# Substitutions in a minibinder against a Phycisphaerae protein

The starting design is a 92-residue minibinder that lies across a phospholipase/carboxylesterase/thioesterase domain-containing protein from Phycisphaerae.

Target: MNTNEPLQYIESPPRDADGSSPPLLVTFHGYGSHMGDLHELRHVLDPRFHVVSAQAPIDLAAAGMPGGWAWFDLLFQPGEGIGYDPEGAARAVDAADAFVRDTAERLGTSADRIYLLGFSQGSMIAHALLLHGAQSPAGVAACSGRMVDEIFAGCTDTDRLSGRRLFVSHGRFDDVIPVECGRSIRDWYARTGIDLDYHEYDMAHGIAPDCLADLGSWCTRCLDD

Starting binder: SYIGNPPRDALIPARPALRYFEEQGTDDPQVQREVAEFLVKLIEMMVRHGILTAEEAEALKALLENPSKERVEEVIAELFQKIAEAAARAAQ

Modelled complex:
């Protein structure tokens, strides 16, 4: 993928406008998925959101995953499991950062009305934008992710997190990204000023119905407060 | 509705393992052993998610007890076939 090309996306206007400029929810799907996956959650999340779902830049069809896309490549490391391409991750974060900025500008959305939702690899993108992005989103929901050293280990300035909201979920039986990864994320953010809602669920790698209900309630609280 | 796709989840580790096998040398016995050990773990994950039956998993793991280029390739091909079949069922 050429890093200068804008990301593909789909979008849906709010299902229920409240007479004000709509809040923006930008979604980032997981490895091997596509822009429609998290977009379908709009039917059960707060109806005030203008929802925009980005397509990750790497088409995996040639690699045997037709209809699947990725933010950055994964690497097998014998004895250590699955790693990632750090240059690819950096390029993906830059593309996503530009995408959020351009989308907010196009829609006229102020930074205090921008929300992100990421799952799996997409949650790593959402964390990077929360910590380092040009826009400082009002809230992030990050589901089933892990700490990425380049994003977390070098971050010592957390003042931008004060007053922001973070929802983090993880499945206790996740055999793709172990629940310990979610707990490390919880522990890292607990030392900051962010308003953290951390929850574990009896699920594998995913967003089960009880998790989805809590995510929806969290979104509504963010918009009502 | 919810987000969760076990056949797609199986591809997360499967694809990098295949790439490693192809790039590092399919004729190298050390590479064969490294990939075989990892494939056993992937097979067990696939049983937990109903992508493989216990019987299918035992047959595939038996091939990996004494790995070779041909045996590792056969197991990889079968795993991708089963993932594709499970993905097709989930789409129905």

The binder's N-terminal loop sets I3 against target D37, L38, L41, F119 and I207. Helix 1 runs past target Y31–S33, M65 and the L74 and I82 strands, while helix 2 reaches target F76, P78 and D175. All structures and binding effects here are computed estimates, and none is measured. Each variant is compared with the current lead, initially the starting design.

## Variant 1

Problem: Binder A17 grazes target F76, and binder R48 forms a salt bridge with target D175. Is a colleague right that A17I with R48F weakens predicted binding?

Solution: Yes, greatly, and no reliable pose emerges. Phenylalanine cannot pair with aspartate's charge, a plausible cost, though A17I may contribute.

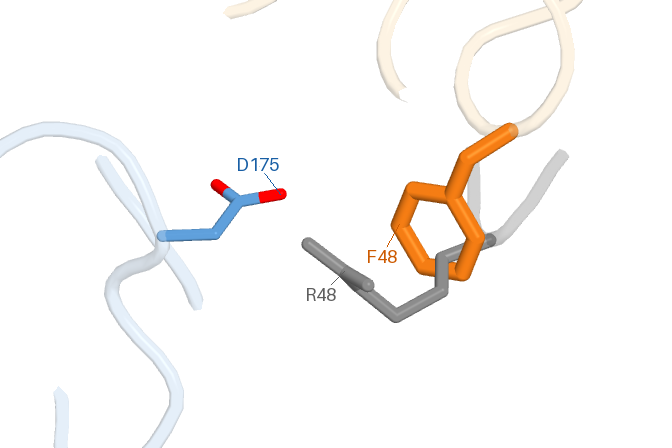
R48F beside target D175, with the old side chain gray, the new one orange and target residues blue. In every panel, a dashed line is a polar contact in that particular model; a bond that most other predictions lack is treated as absent in the text.

## Variant 2

Problem: Binder P16 rests on target L74, L75, F76 and I82, and binder M45 on target D175. What is the predicted effect of P16S with M45F?

Solution: Negative, and strongly so. The binder cannot be placed with confidence. Small, polar serine may cover the hydrophobic patch poorly, but neither substitution is tested alone.

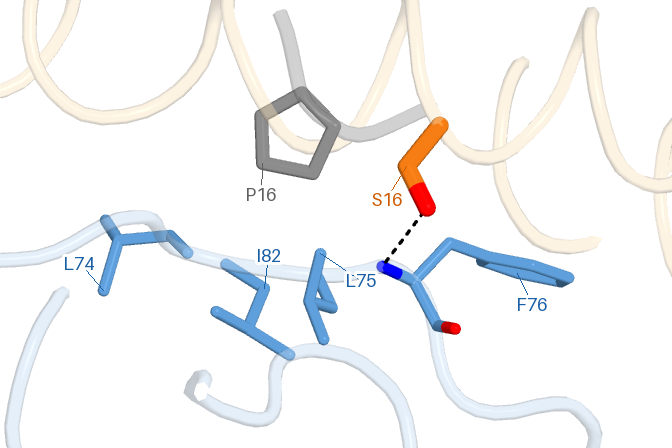
P16S with target L74, L75, F76 and I82.

## Variant 3

Problem: Binder R8 touches target G32, hydrogen-bonds to S33 and pairs with D37, while binder A17 skims target F76. Does R8L with A17S improve or worsen modelled binding?

Solution: It worsens it sharply, leaving the pose uncertain. Leucine can make neither of arginine's polar bonds, which may explain the loss.

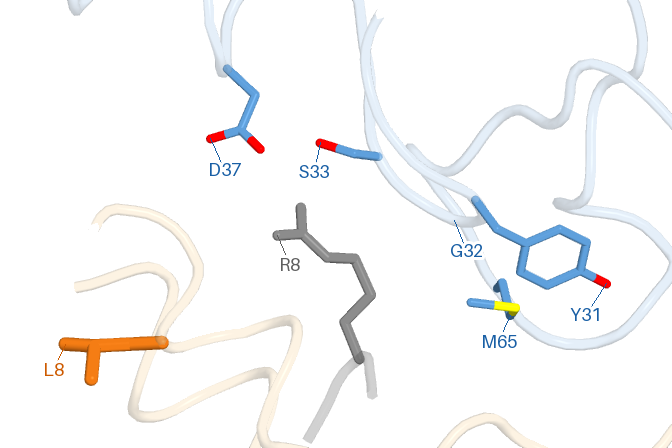
R8L near target G32, S33 and D37, with the variant overlaid on the earlier pose.

## Variant 4

Problem: Binder L11 contacts target M65, and binder I12 contacts target Y31 and V176. Does L11I with I12L lower predicted affinity, as a colleague suspects?

Solution: Yes, by a wide margin, with no dependable pose. Both substitutions merely move a branch point, so side-chain shape may matter here.

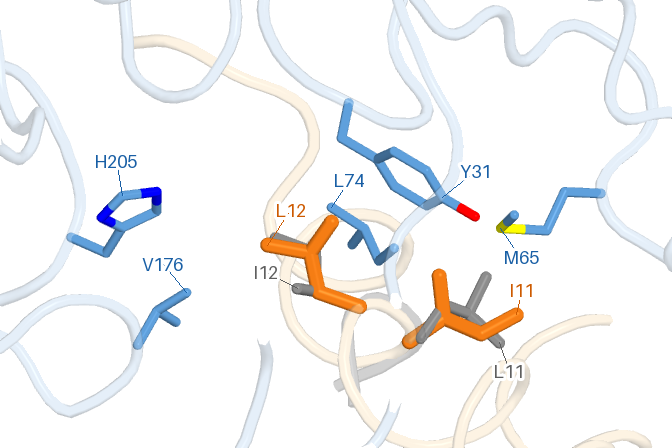
I12L and L11I near target Y31, M65 and V176.

## Variant 5

Problem: Binder Y2 lies against target I207 and A208, and binder R8 engages target G32, S33 and D37. What is the computed effect of Y2T with R8Y?

Solution: Strongly negative. T2 keeps both neighbors and adds target P209, but Y8 touches only target M65. Losing arginine's polar bonds is the likelier cause.

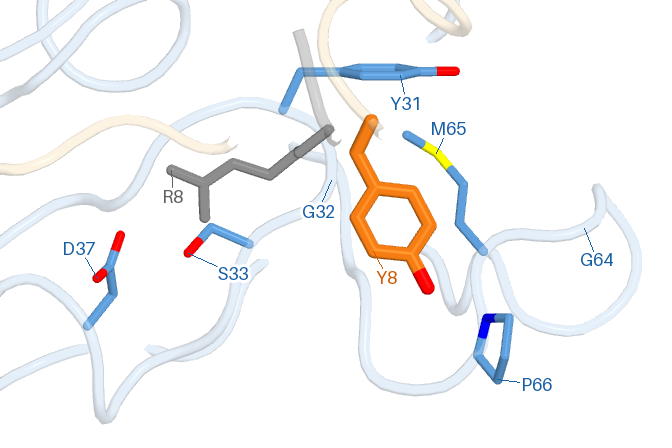
R8Y among target G32, S33, D37 and M65.

## Variant 6

Problem: Binder Y2 covers target I207 and A208, and binder R8 bonds to target S33 and D37. Does Y2F with R8H help or hurt predicted binding?

Solution: It hurts badly, and no trustworthy pose results. Histidine is shorter than arginine and mostly uncharged, so it probably substitutes poorly. The share due to Y2F is unknown.

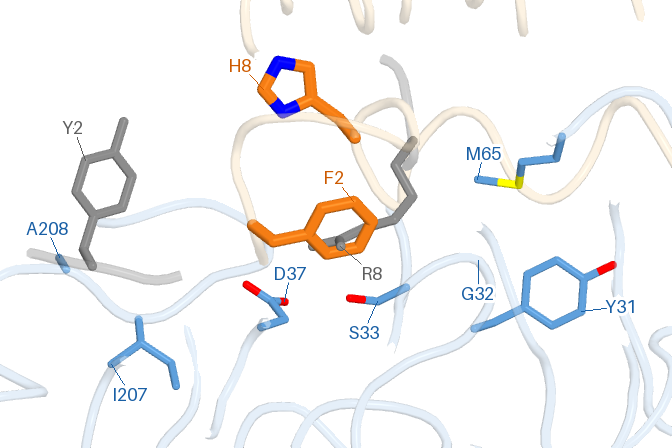
R8H and Y2F near target S33, D37, I207 and A208.

## Variant 7

Problem: Binder Y2 meets target I207 and A208, and binder D9 meets target V176 and H205. A colleague expects Y2L with D9H to bind more poorly. Does the prediction agree?

Solution: Yes, the drop is large. L2 touches target P209 and makes a backbone hydrogen bond with I207. H9 bonds to target H205's backbone but leaves V176. Binder R8 also loses target G32 and S33, suggesting a shift that outweighs the new bonds.

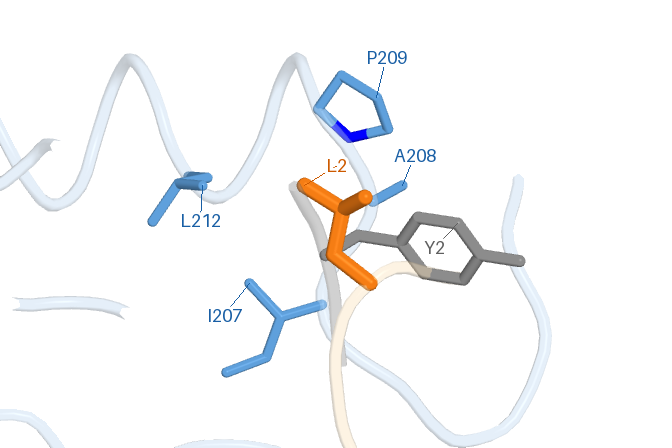
Y2L beside target I207, A208 and P209.

## Variant 8

Problem: Binder P16 sits on target L74–F76 and I82, and binder F38 shares F76 and I82. How does P16H with F38I affect expected binding?

Solution: Very negatively, with no credible placement. Histidine's ring may fit poorly, or isoleucine may not reach as far as phenylalanine.

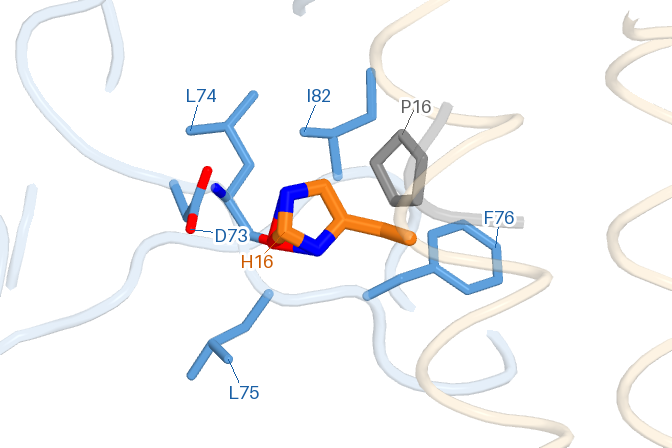
P16H with target L74, L75, F76 and I82.

## Variant 9

Problem: Binder L11 leans on target M65, and binder F38 on target F76 and I82. Does L11A with F38Q strengthen or weaken modelled binding?

Solution: It weakens it. A11 still touches M65, while Q38 keeps F76 but loses I82. Both bring less hydrophobic surface, the probable cost. The starting design remains the current lead.

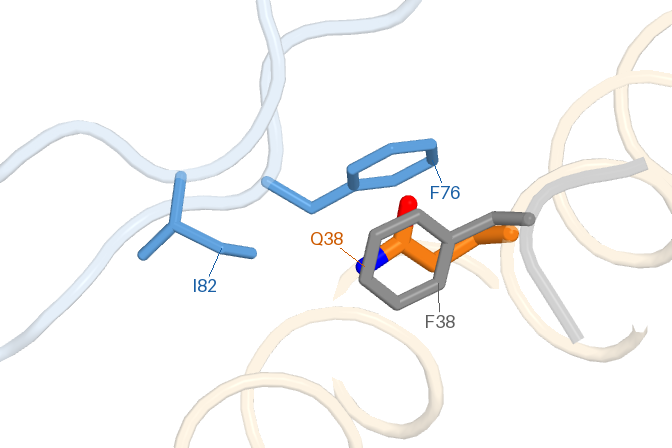
F38Q beside target F76 and I82.

## Variant 10

Problem: Binder R15 hydrogen-bonds to target Y31 and the A63 backbone, and touches A63 and M65. Binder P16 contacts target L74–F76 and I82. Is a colleague right that R15Y with P16Q lowers predicted affinity?

Solution: No, it rises, and both substitutions enter the current lead. Y15 rests on A63 and M65 without arginine's hydrogen bonds. Q16 now bonds to Y31 and touches L74 and I82. Elsewhere, binder I3 loses target D37 and binder I12 loses target V176. Glutamine may combine reach and polarity in a way serine and histidine do not, though Y15 could supply the gain.

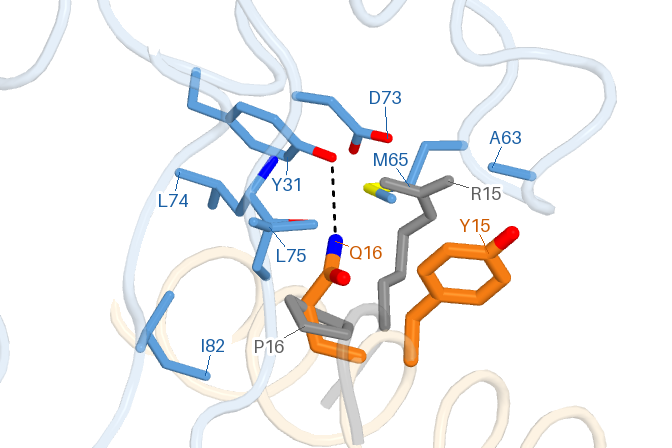
P16Q and R15Y among target Y31, A63, M65, L74 and I82.

## Variant 11

Problem: In the current lead, binder R19 pairs with target D73 and hydrogen-bonds to the L74 backbone. Binder R48 pairs with target D175. What is the predicted effect of R19Y with R48D?

Solution: Heavily negative, and the pose is unresolved. Neither replacement can keep its salt bridge, and D48 would probably repel D175.

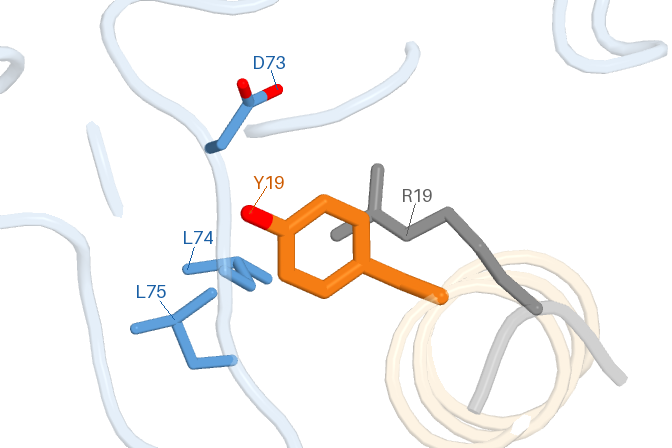
R19Y near target D73, L74 and L75.

## Variant 12

Problem: Binder I12 touches target Y31, and binder F38 touches target F76 and I82. Does I12L with F38Y improve or worsen computed binding?

Solution: It worsens it considerably, yielding no reliable pose. I12L also appears in variant 4, which casts suspicion on it, but tyrosine's hydroxyl may suit the hydrophobic patch poorly too.

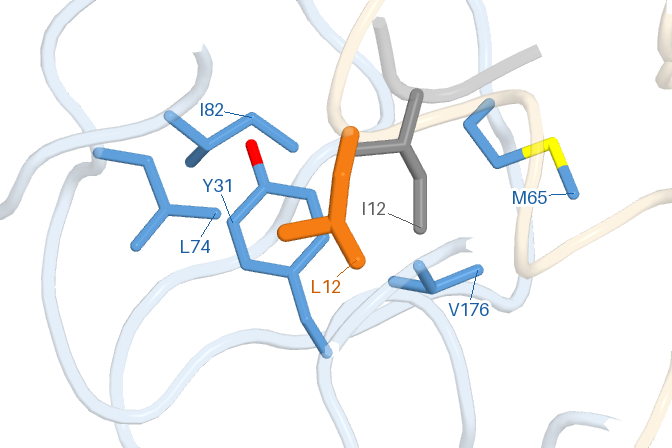
I12L near target Y31, L74 and V176.

## Variant 13

Problem: Binder I12 contacts target Y31, and binder A17 now rests on target F76. Does I12M with A17L reduce predicted affinity, as a colleague believes?

Solution: Yes, substantially. M12 keeps Y31 and adds target L74, and L17 stays on F76. These contacts do not explain the decline.

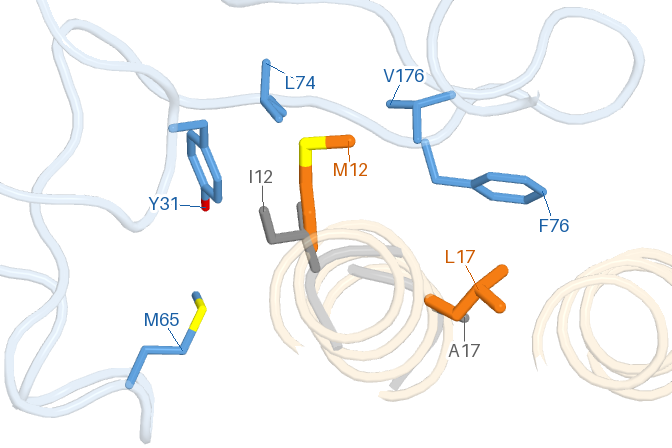
I12M and A17L near target Y31, L74 and F76.

## Variant 14

Problem: Binder P13 has no consistent target contact in the current lead, and binder M45 touches target D175. What does P13F with M45F do to expected binding?

Solution: The effect is positive, and both substitutions join the current lead. F13 reaches target I82 and V176, while F45 keeps D175 and adds V176. Binder I3 regains target D37, and binder D9 loses target H205. The rings probably bury more hydrophobic surface around V176. M45F also occurs in variant 2, so its value may depend on its surroundings.

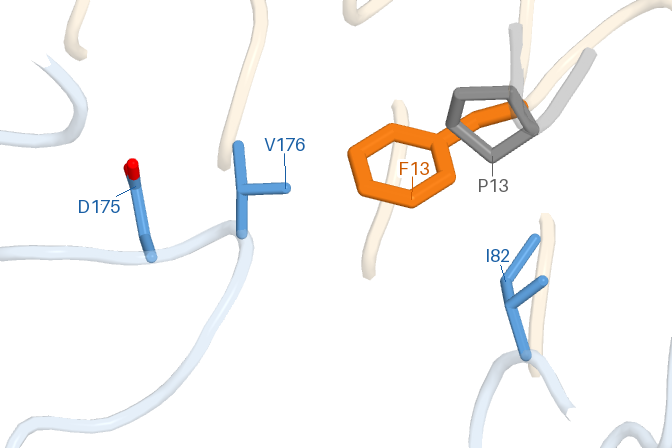
P13F with target I82, D175 and V176.

## Variant 15

Problem: Binder Y2 contacts target I207 and A208. Binder I3 nestles among target D37, L38, L41, F119 and I207, with a backbone hydrogen bond to I207. Does Y2T with I3N raise or lower predicted affinity?

Solution: It lowers it, so the current lead stands. T2 takes over the backbone bond, and N3 only brushes target H205–P209. Polar asparagine is probably a poor match for the largely hydrophobic pocket.

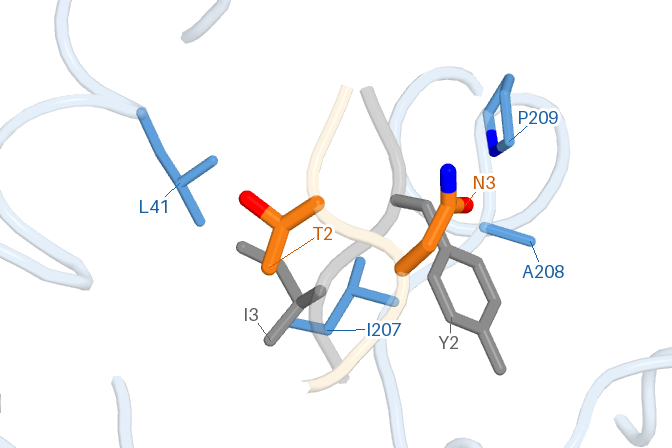
I3N and Y2T near target L41 and I207–P209, with the old binder overlaid on the new pose.

## The resulting design

The best design is variant 14, carrying P13F, R15Y, P16Q and M45F. It is predicted to bind far better than the start, with a confidently modelled interface.

Final binder: SYIGNPPRDALIFAYQALRYFEEQGTDDPQVQREVAEFLVKLIEFMVRHGILTAEEAEALKALLENPSKERVEEVIAELFQKIAEAAARAAQ

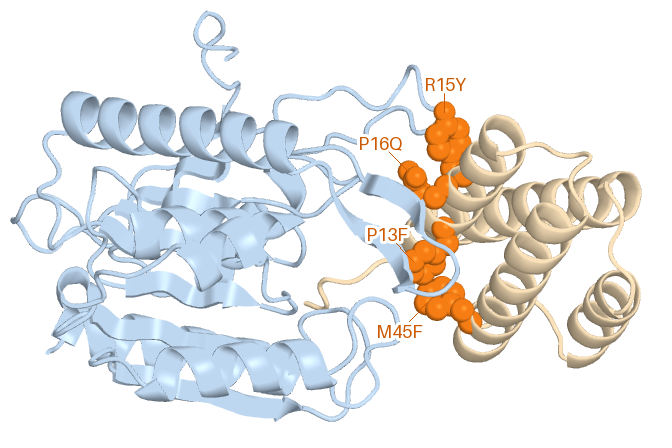
The final complex, with the target pale blue, the binder pale orange and the changed side chains as orange spheres.

## What this target wants

The predictions favor a hydrophobic I3 in the pocket of target L38, L41, F119 and I207, with Y2 alongside. They also favor aromatic rings at binder 13 and 45 around target V176, at 15 on target A63, and at 38, as phenylalanine, on target F76. Binder Q16 covers target L74, F76 and I82 in the final model, though its bond to Y31 does not persist.

Among polar contacts, they favor R8 at target G32 and S33, R48 and H49 at target D175, and possibly R19 near target D73.

Changes to avoid include replacing those arginines, putting polar residues at binder 3 or 38, and altering L11, I12 or A17, even conservatively. Because every substitution is tested with a partner, each single-position preference remains an inference.